# Mutating an antibody Fv against a Roadblock/LAMTOR2 domain protein

The surface this antibody covered was mostly helical, a patch where methionine and leucine side chains lay among charged ones. It belongs to a Roadblock/LAMTOR2 domain-containing protein from Strigomonas culicis. Every structure and effect described here was computed, and none was measured.

Target sequence: MLNAKELNNIILTGAGDGVQLVVLLDSVTNAVLSSSYAGDCDKREELQALTIEAVTTMWHAYANNDLALNKFSLDAVLEPPEQIIVDFGSRKLCVMATGGRALLALLSSDSEEMKTEMGMLKLKTSMLHHRVDPLLRPVMTM

Starting Fv: VH: EVQLVESGGGLVQPGGSLRLSCAASGLTFSSVLMSWVRQAPGKGLEWVSVFVDGGSTYNADSVKGRFTISRDNSKNTLYLQMNSLRAEDTAVYYCAREDYNYHEYVWGQGTTVTVSS VL: DIQMTQSPSSLSASVGDRVTITCRASQSIYRDLNWYQQKPGKAPKLLIYAASTLQSGVPSRFSGSGSGTDFTLTISSLQPEDFAIYYCQEFDFNSIRWTFGPGTKVDIK

Modelled complex:
Amino acid sequence: MLNAKELNNIILTGAGDGVQLVVLLDSVTNAVLSSSYAGDCDKREELQALTIEAVTTMWHAYANNDLALNKFSLDAVLEPPEQIIVDFGSRKLCVMATGGRALLALLSSDSEEMKTEMGMLKLKTSMLHHRVDPLLRPVMTM
Amino acid sequence: EVQLVESGGGLVQPGGSLRLSCAASGLTFSSVLMSWVRQAPGKGLEWVSVFVDGGSTYNADSVKGRFTISRDNSKNTLYLQMNSLRAEDTAVYYCAREDYNYHEYVWGQGTTVTVSS
Amino acid sequence: DIQMTQSPSSLSASVGDRVTITCRASQSIYRDLNWYQQKPGKAPKLLIYAASTLQSGVPSRFSGSGSGTDFTLTISSLQPEDFAIYYCQEFDFNSIRWTFGPGTKVDIK
Repeated sequence: MLNAKELNNIILTGAGDGVQLVVLLDSVTNAVLSSSYAGDCDKREELQALTIEAVTTMWHAYANNDLALNKFSLDAVLEPPEQIIVDFGSRKLCVMATGGRALLALLSSDSEEMKTEMGMLKLKTSMLHHRVDPLLRPVMTM
Repeated sequence: EVQLVESGGGLVQPGGSLRLSCAASGLTFSSVLMSWVRQAPGKGLEWVSVFVDGGSTYNADSVKGRFTISRDNSKNTLYLQMNSLRAEDTAVYYCAREDYNYHEYVWGQGTTVTVSS
Repeated sequence: DIQMTQSPSSLSASVGDRVTITCRASQSIYRDLNWYQQKPGKAPKLLIYAASTLQSGVPSRFSGSGSGTDFTLTISSLQPEDFAIYYCQEFDFNSIRWTFGPGTKVDIK
């Protein structure tokens, strides 16, 4: 059984300091496993829905083209790209696989005061992955 | 394989300046952290400075305002400009590379800086 | 401002002994902790990252455990090549700051 309290506490630490939204998805069902948000609550649901749509669309498109990026074997574990990065101008989105079949996505703030560089968003995504992967991998790969 | 070679260490007087270089061979600097870590004689490890892919830099409080980390991607080289040097800056300076996506950690062999009158 | 301590500061042990080194953070660092080994005149070598994940090429006699504030490095059966100084190191995700513990020296006998 996944420890939802521990997972939620970890995901909460990812929001803020230039990161407006953190979403953890099941890549098969698209269910939200956990999320956190820094900002006004009245826009959270809309932004989260748009982010989920963007993440799932990008991940589906990546899966259709994965032979160009990685080695694949029918008898071996697939090696997805480490991160998919999109710059929307005012916002940046970083997505990576974690925990065997989950997707971790960090969406930057669009605030000029809270501007986040691409490299920093990539680093924060990778570091948050290190916190959640051990919790998810035993449950999601069983 | 990725190798890191530090250079530029030496003897310098207090108040002086020195620039350390860390030449990387193998992979490029994309998607990595590059750091300077120092170790004074007989002492433990102390983080000094980090360059995050994308251009962000961070310094330890003990060197803030005096040391500047920078990177030249065309030369695959990381630099540490050290100004207003003090005796307590005497140490072996290591360059380290962390690929935060592949868990690859590489350290150089170090370059020695001695600040003495 | 995260402060790291290590215990013991030094120990003497025989080949074959089980050795345990502890590291404590002044506040929760989740699993953001690495263990390094350093031999005289050499650069540090990463043994364990993310508190418990063994780095590639590191012998299985090394293991790490813990989360939050209390962490342990264990060497299940000490070998002659394991006499070194061991450092824990934390990473502060939000301030982008690294802190090394003061080190634990492991001596023969």

Numbering runs sequentially along each chain, without an antibody scheme. Binder residues carry VH or VL, and all others are the target's. Each candidate was made from the baseline, the best design up to that point, and compared with it.

1. The thing to know about VH Y102W + VL T53R + VL F93I is that it strengthened the predicted interaction. Two previously idle positions engaged: VH W102 in CDR-H3 packed against H130, while VL R53 in CDR-L2 hydrogen-bonded to H130 and formed a salt bridge with D133. VL I93 in CDR-L3 traded R131 for hydrophobic M120 and L123, keeping K124 and M127. The pose shifted, costing the VH S31 hydrogen bond to K122 and VL I96's contact with M120. The three shared the credit and entered the baseline.

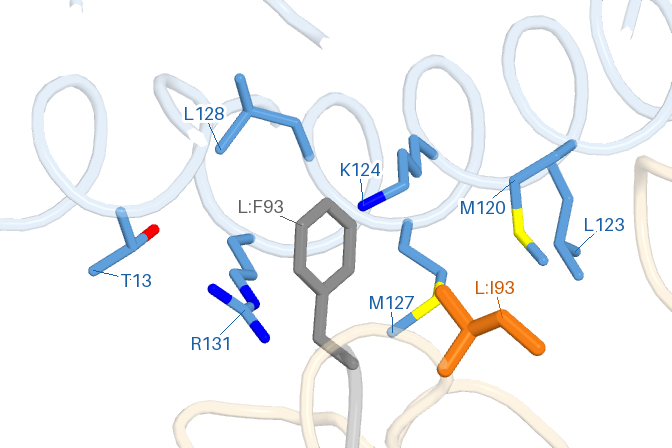
VL F93I beside M120, L123, K124 and M127, with the old side chain gray, the new one orange and target residues blue. Dashes in these pictures mark polar contacts in a single prediction; only those that persist from model to model count as bonds in the text.

2. After VH S31G + VL D32T + VL R53W, the binder showed a large loss in predicted affinity and had no reliable pose. VL D32 in CDR-L1 had paired with R131, and VL R53 with D133. Neutral replacements could form neither salt bridge, a likely cause.

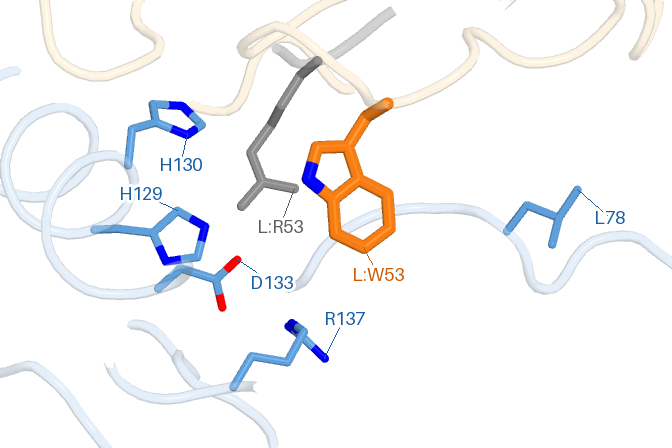
VL R53W near H130, D133 and R137.

3. The VH Y100N + VL N94V variant was predicted to be a far weaker binder. VH N100 kept the backbone hydrogen bond to S126 and the contact with K122, but lost the tyrosine ring's packing against G119 and L123. VL V94 gave up a hydrogen bond to K124 and only grazed D17.

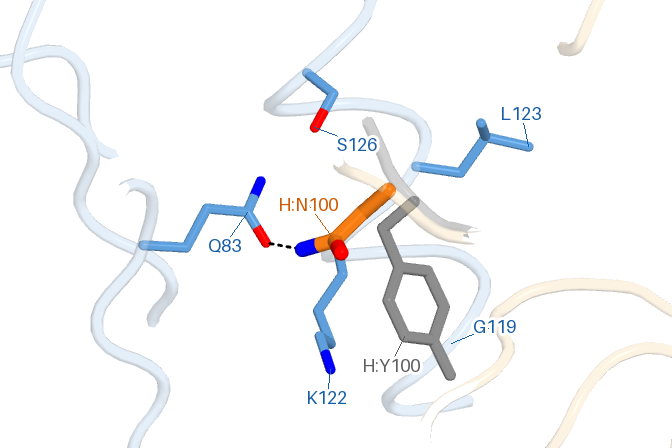
VH Y100N among G119, K122, L123 and S126.

4. VH W102R + VH H103D + VL D92N sharply weakened the modelled interaction, leaving no dependable pose. Of the three original residues, only VH W102 had made a firm contact, so losing its flat ring against H130 was a plausible explanation.

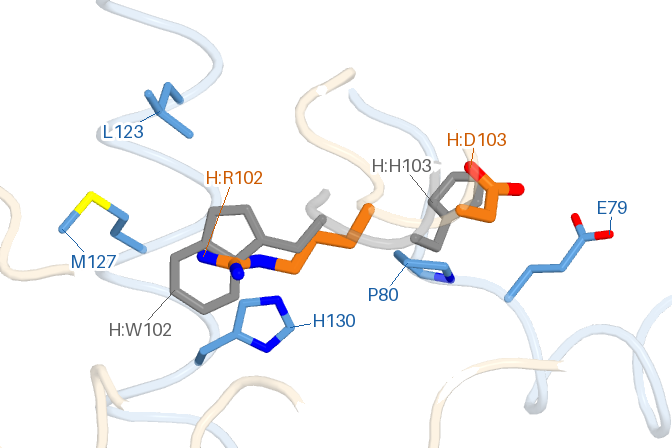
VH W102R + VH H103D overlaid on the baseline pose, near E79, M127 and H130.

5. After VL D32A + VL F91V, predicted affinity fell steeply and the binder's placement became uncertain. Alanine removed the charge facing R131, and valine shortened the side chain that had rested on M127. Either could have mattered.

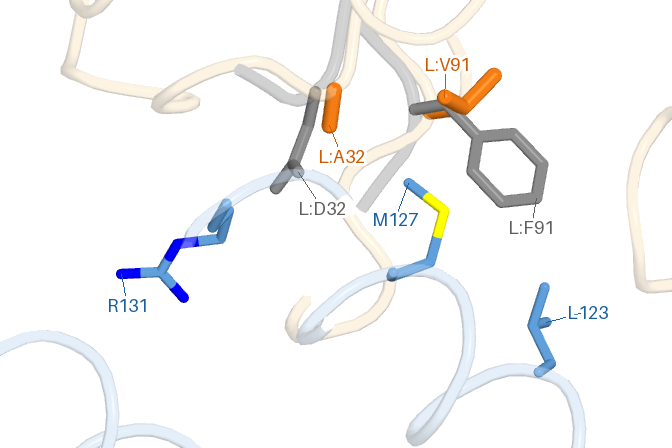
VL D32A + VL F91V beside L123, M127 and R131.

6. The VL R31S + VL I93L variant was the weaker binder in the prediction. Serine only skimmed P134, where the long arginine had packed, and VL L93 missed M120. VL R53 also lost its hydrogen bond to H130 and sat near R137, a like charge.

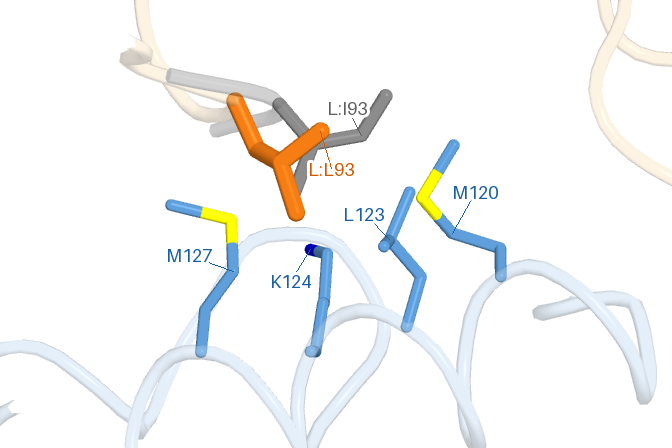
VL I93L with M120, L123, K124 and M127.

7. VH V52T + VH N101K + VL Y30D greatly weakened the predicted interaction, and no credible pose emerged. It put a hydroxyl where VH V52 in CDR-H2 had met nonpolar M120, replaced a hydrogen-bond partner of S126, and swapped the ring covering I10, T13 and R131 for a short acid.

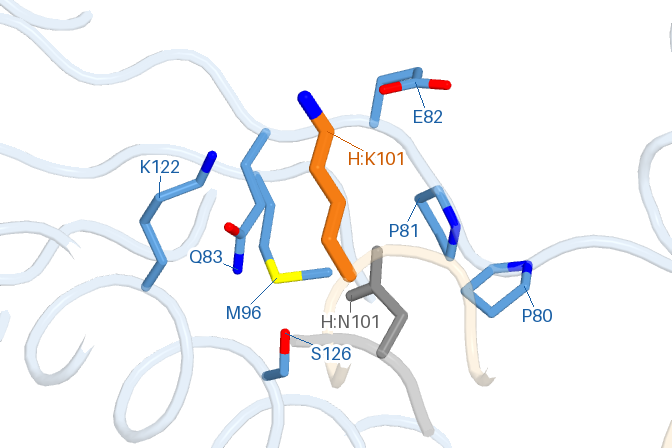
VH N101K placed on the baseline pose, near Q83, K122 and S126.

8. With VL D32Q + VL Y49T came a large drop in expected affinity, without a trustworthy pose. Glutamine is polar but lacks the charge to pair with R131. Threonine was probably too short to reach H130, which the framework tyrosine had packed against.

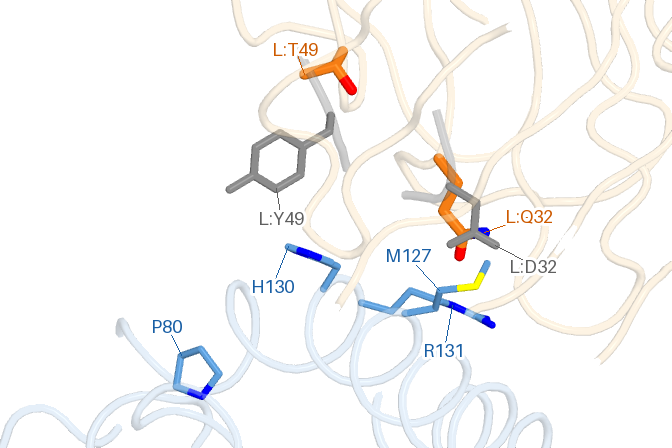
VL D32Q + VL Y49T near M127, H130 and R131.

9. The VH L33K + VH W102Q variant was modelled as a much weaker binder. VH K33 in CDR-H1 only brushed L123, as leucine had, while VH Q102 lost H130. In the shifted pose, VH Y100 left K122 and S126 for M127. New salt bridges, VH D53 to K122 and VL R31 to E6, apparently could not compensate.

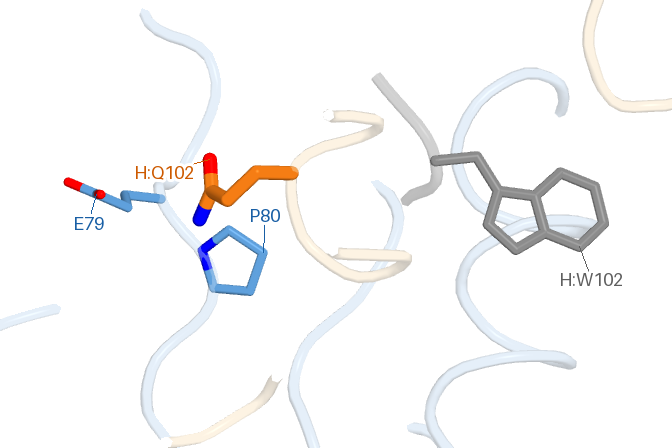
VH W102Q near E79 and P80, with the old binder overlaid on the new pose.

10. VH G54N + VH Y100D + VL R53Q left the predicted interaction far weaker and the pose unresolved. Aspartate put a charge where a ring had lain across G119, K122 and L123, and glutamine removed the charge opposite D133. VH G54 had only grazed E117.

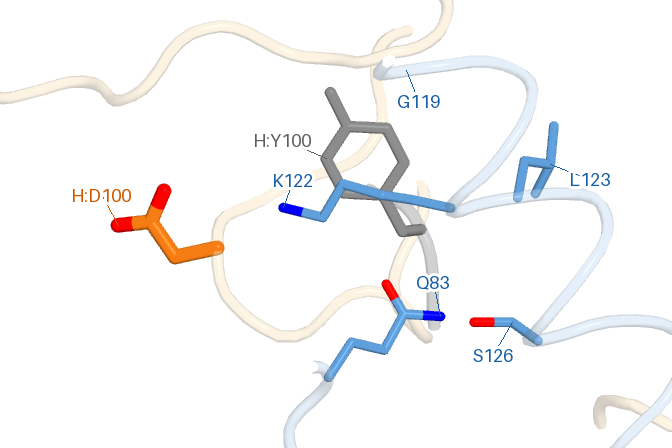
VH Y100D set on the baseline pose, beside G119, K122, L123 and S126.

11. After VL Y30S + VL I93L + VL N94P, computed affinity dropped heavily, with no convincing pose. Serine offered little to cover I10, T13 and R131. Proline removed the side chain bonded to K124 and may have distorted CDR-L3, alongside a leucine already seen in a weaker candidate.

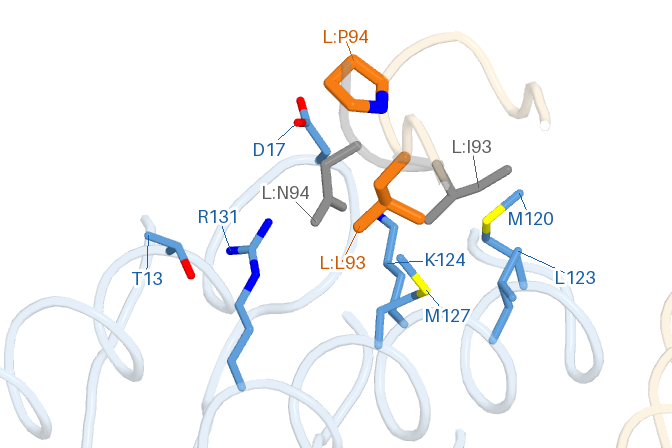
VL I93L + VL N94P near D17, M120, K124 and M127.

12. The VH V52A + VL F91S variant was predicted to bind far more weakly and found no settled pose. Both mutations shrank side chains that had packed on methionines, M120 and M127 respectively, probably stripping away hydrophobic contact.

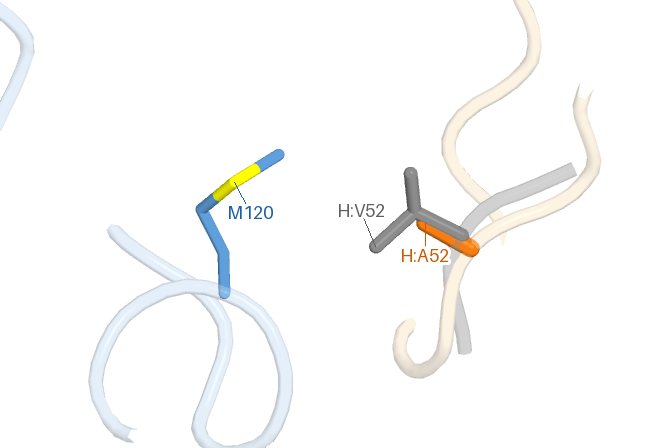
VH V52A superimposed on the baseline pose, next to M120.

13. The point about VL N94K + VL S95T is that it strengthened the modelled interaction. The local contacts did not explain why: VL K94 lost the K124 hydrogen bond and only grazed D17, and position 95 stayed idle. Elsewhere, VH D53 gained a salt bridge to K122 and VL I96 took over M120 from VL I93, although VL R53 lost its H130 hydrogen bond. Both mutations joined the baseline. Since the K124 bond proved dispensable here, VH Y100N became the likelier cause of candidate 3's loss.

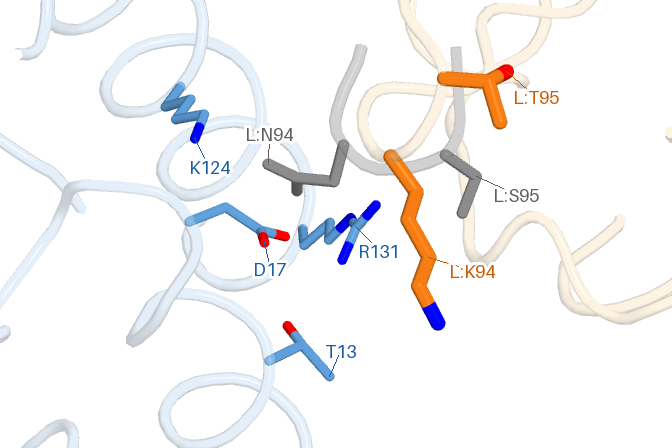
VL N94K + VL S95T near T13, D17 and K124.

14. After VH S30G + VL F91L + VL D92N, predicted affinity stayed about level, and the baseline was kept. Leucine only brushed M127, whereas phenylalanine had packed on it and L123. VL W98 picked up L123 and VL K94 paired with D17, perhaps offsetting that and VL I96's loss of M120. The other two mutated positions made no steady contact.

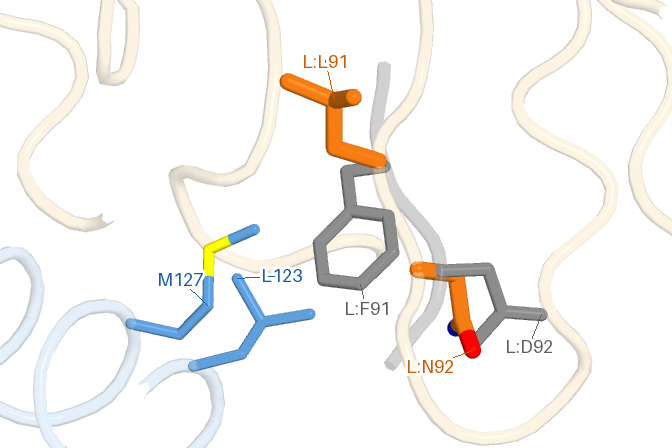
VL F91L + VL D92N beside L123 and M127.

15. The VH L33Y + VH H103W + VL F91G variant was a far weaker binder by prediction, with no reliable placement. Glycine erased the packing against L123 and M127. The larger VH rings, at positions that had only skimmed L123 and P81, may also have crowded the interface.

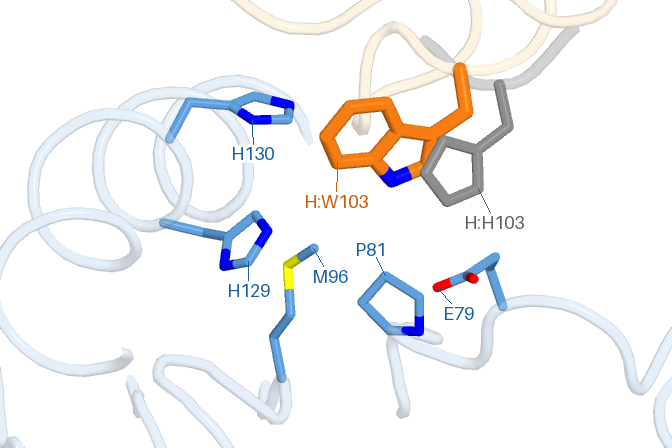
VH H103W overlaid on the baseline pose, near E79, P81 and H130.

16. VH V52A + VH N101Y severely weakened the computed interaction and gave no dependable pose. Alanine trimmed the side chain covering G119 and M120. Tyrosine may have been too bulky where asparagine had lightly touched P81, M96, S126 and H130.

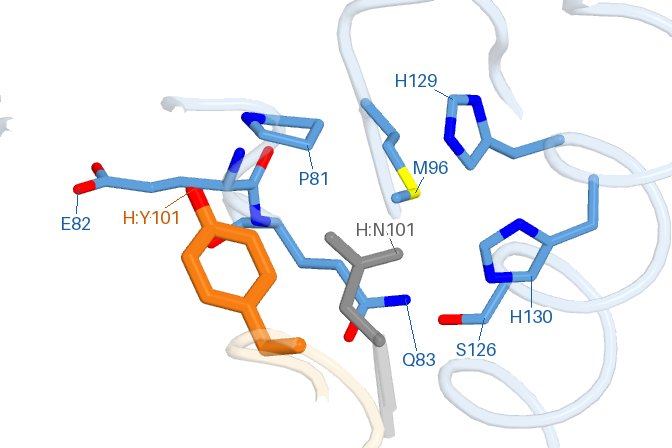
VH N101Y placed on the baseline pose, among P81, M96, S126 and H130.

17. After VL F91L + VL D92N, the binder showed near parity in predicted affinity, so the baseline stood. Leucine again only brushed M127, and VL W98 again covered L123. The match with candidate 14 suggested that VH S30G had mattered little.

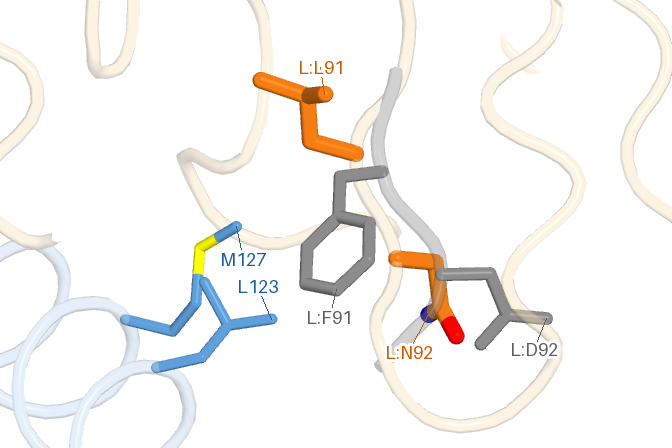
VL F91L + VL D92N with L123 and M127.

The best design was candidate 13, carrying VH Y102W + VL T53R + VL F93I + VL N94K + VL S95T. It was predicted to bind far better than the starting Fv, though its modelled interface was only moderately confident.

Final Fv: VH: EVQLVESGGGLVQPGGSLRLSCAASGLTFSSVLMSWVRQAPGKGLEWVSVFVDGGSTYNADSVKGRFTISRDNSKNTLYLQMNSLRAEDTAVYYCAREDYNWHEYVWGQGTTVTVSS VL: DIQMTQSPSSLSASVGDRVTITCRASQSIYRDLNWYQQKPGKAPKLLIYAASRLQSGVPSRFSGSGSGTDFTLTISSLQPEDFAIYYCQEFDIKTIRWTFGPGTKVDIK

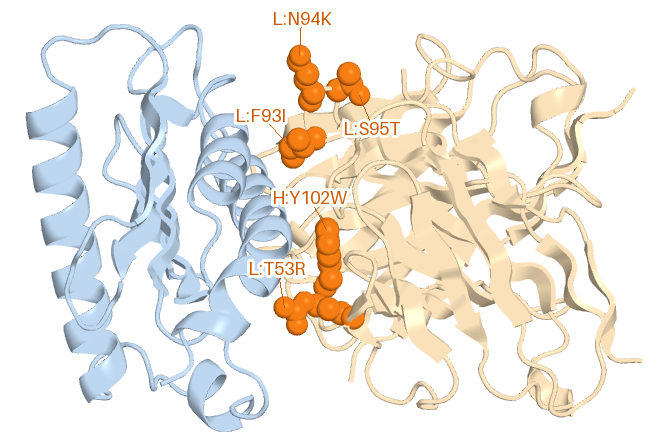
The final complex, with the target pale blue, the binder pale orange and side chains that differ from the start as orange spheres.

For this target, the predictions favored hydrophobic cover along the helix bearing M120, L123 and M127. VH V52, VH Y58 and VL I96 covered M120, while VH Y100, VL F91 and VL I93 covered L123, and the last two also met M127. At VL 91, leucine was tolerated in place of phenylalanine. Aromatic rings suited H130, through VH W102 and VL Y49, and the patch at T13 and R131, through VL Y30.

Around that core, the predictions favored complementary charges: acids at VH 53 and VL 32 for K122 and R131, and arginine at VL 53 for D133. They disfavored candidates that neutralized VL D32 or VL R53, swapped contacting rings for small or polar side chains, shrank VH V52, or added bulk at VH 101 or VH 103. Because every candidate combined mutations, these preferences remain inferences about any single position.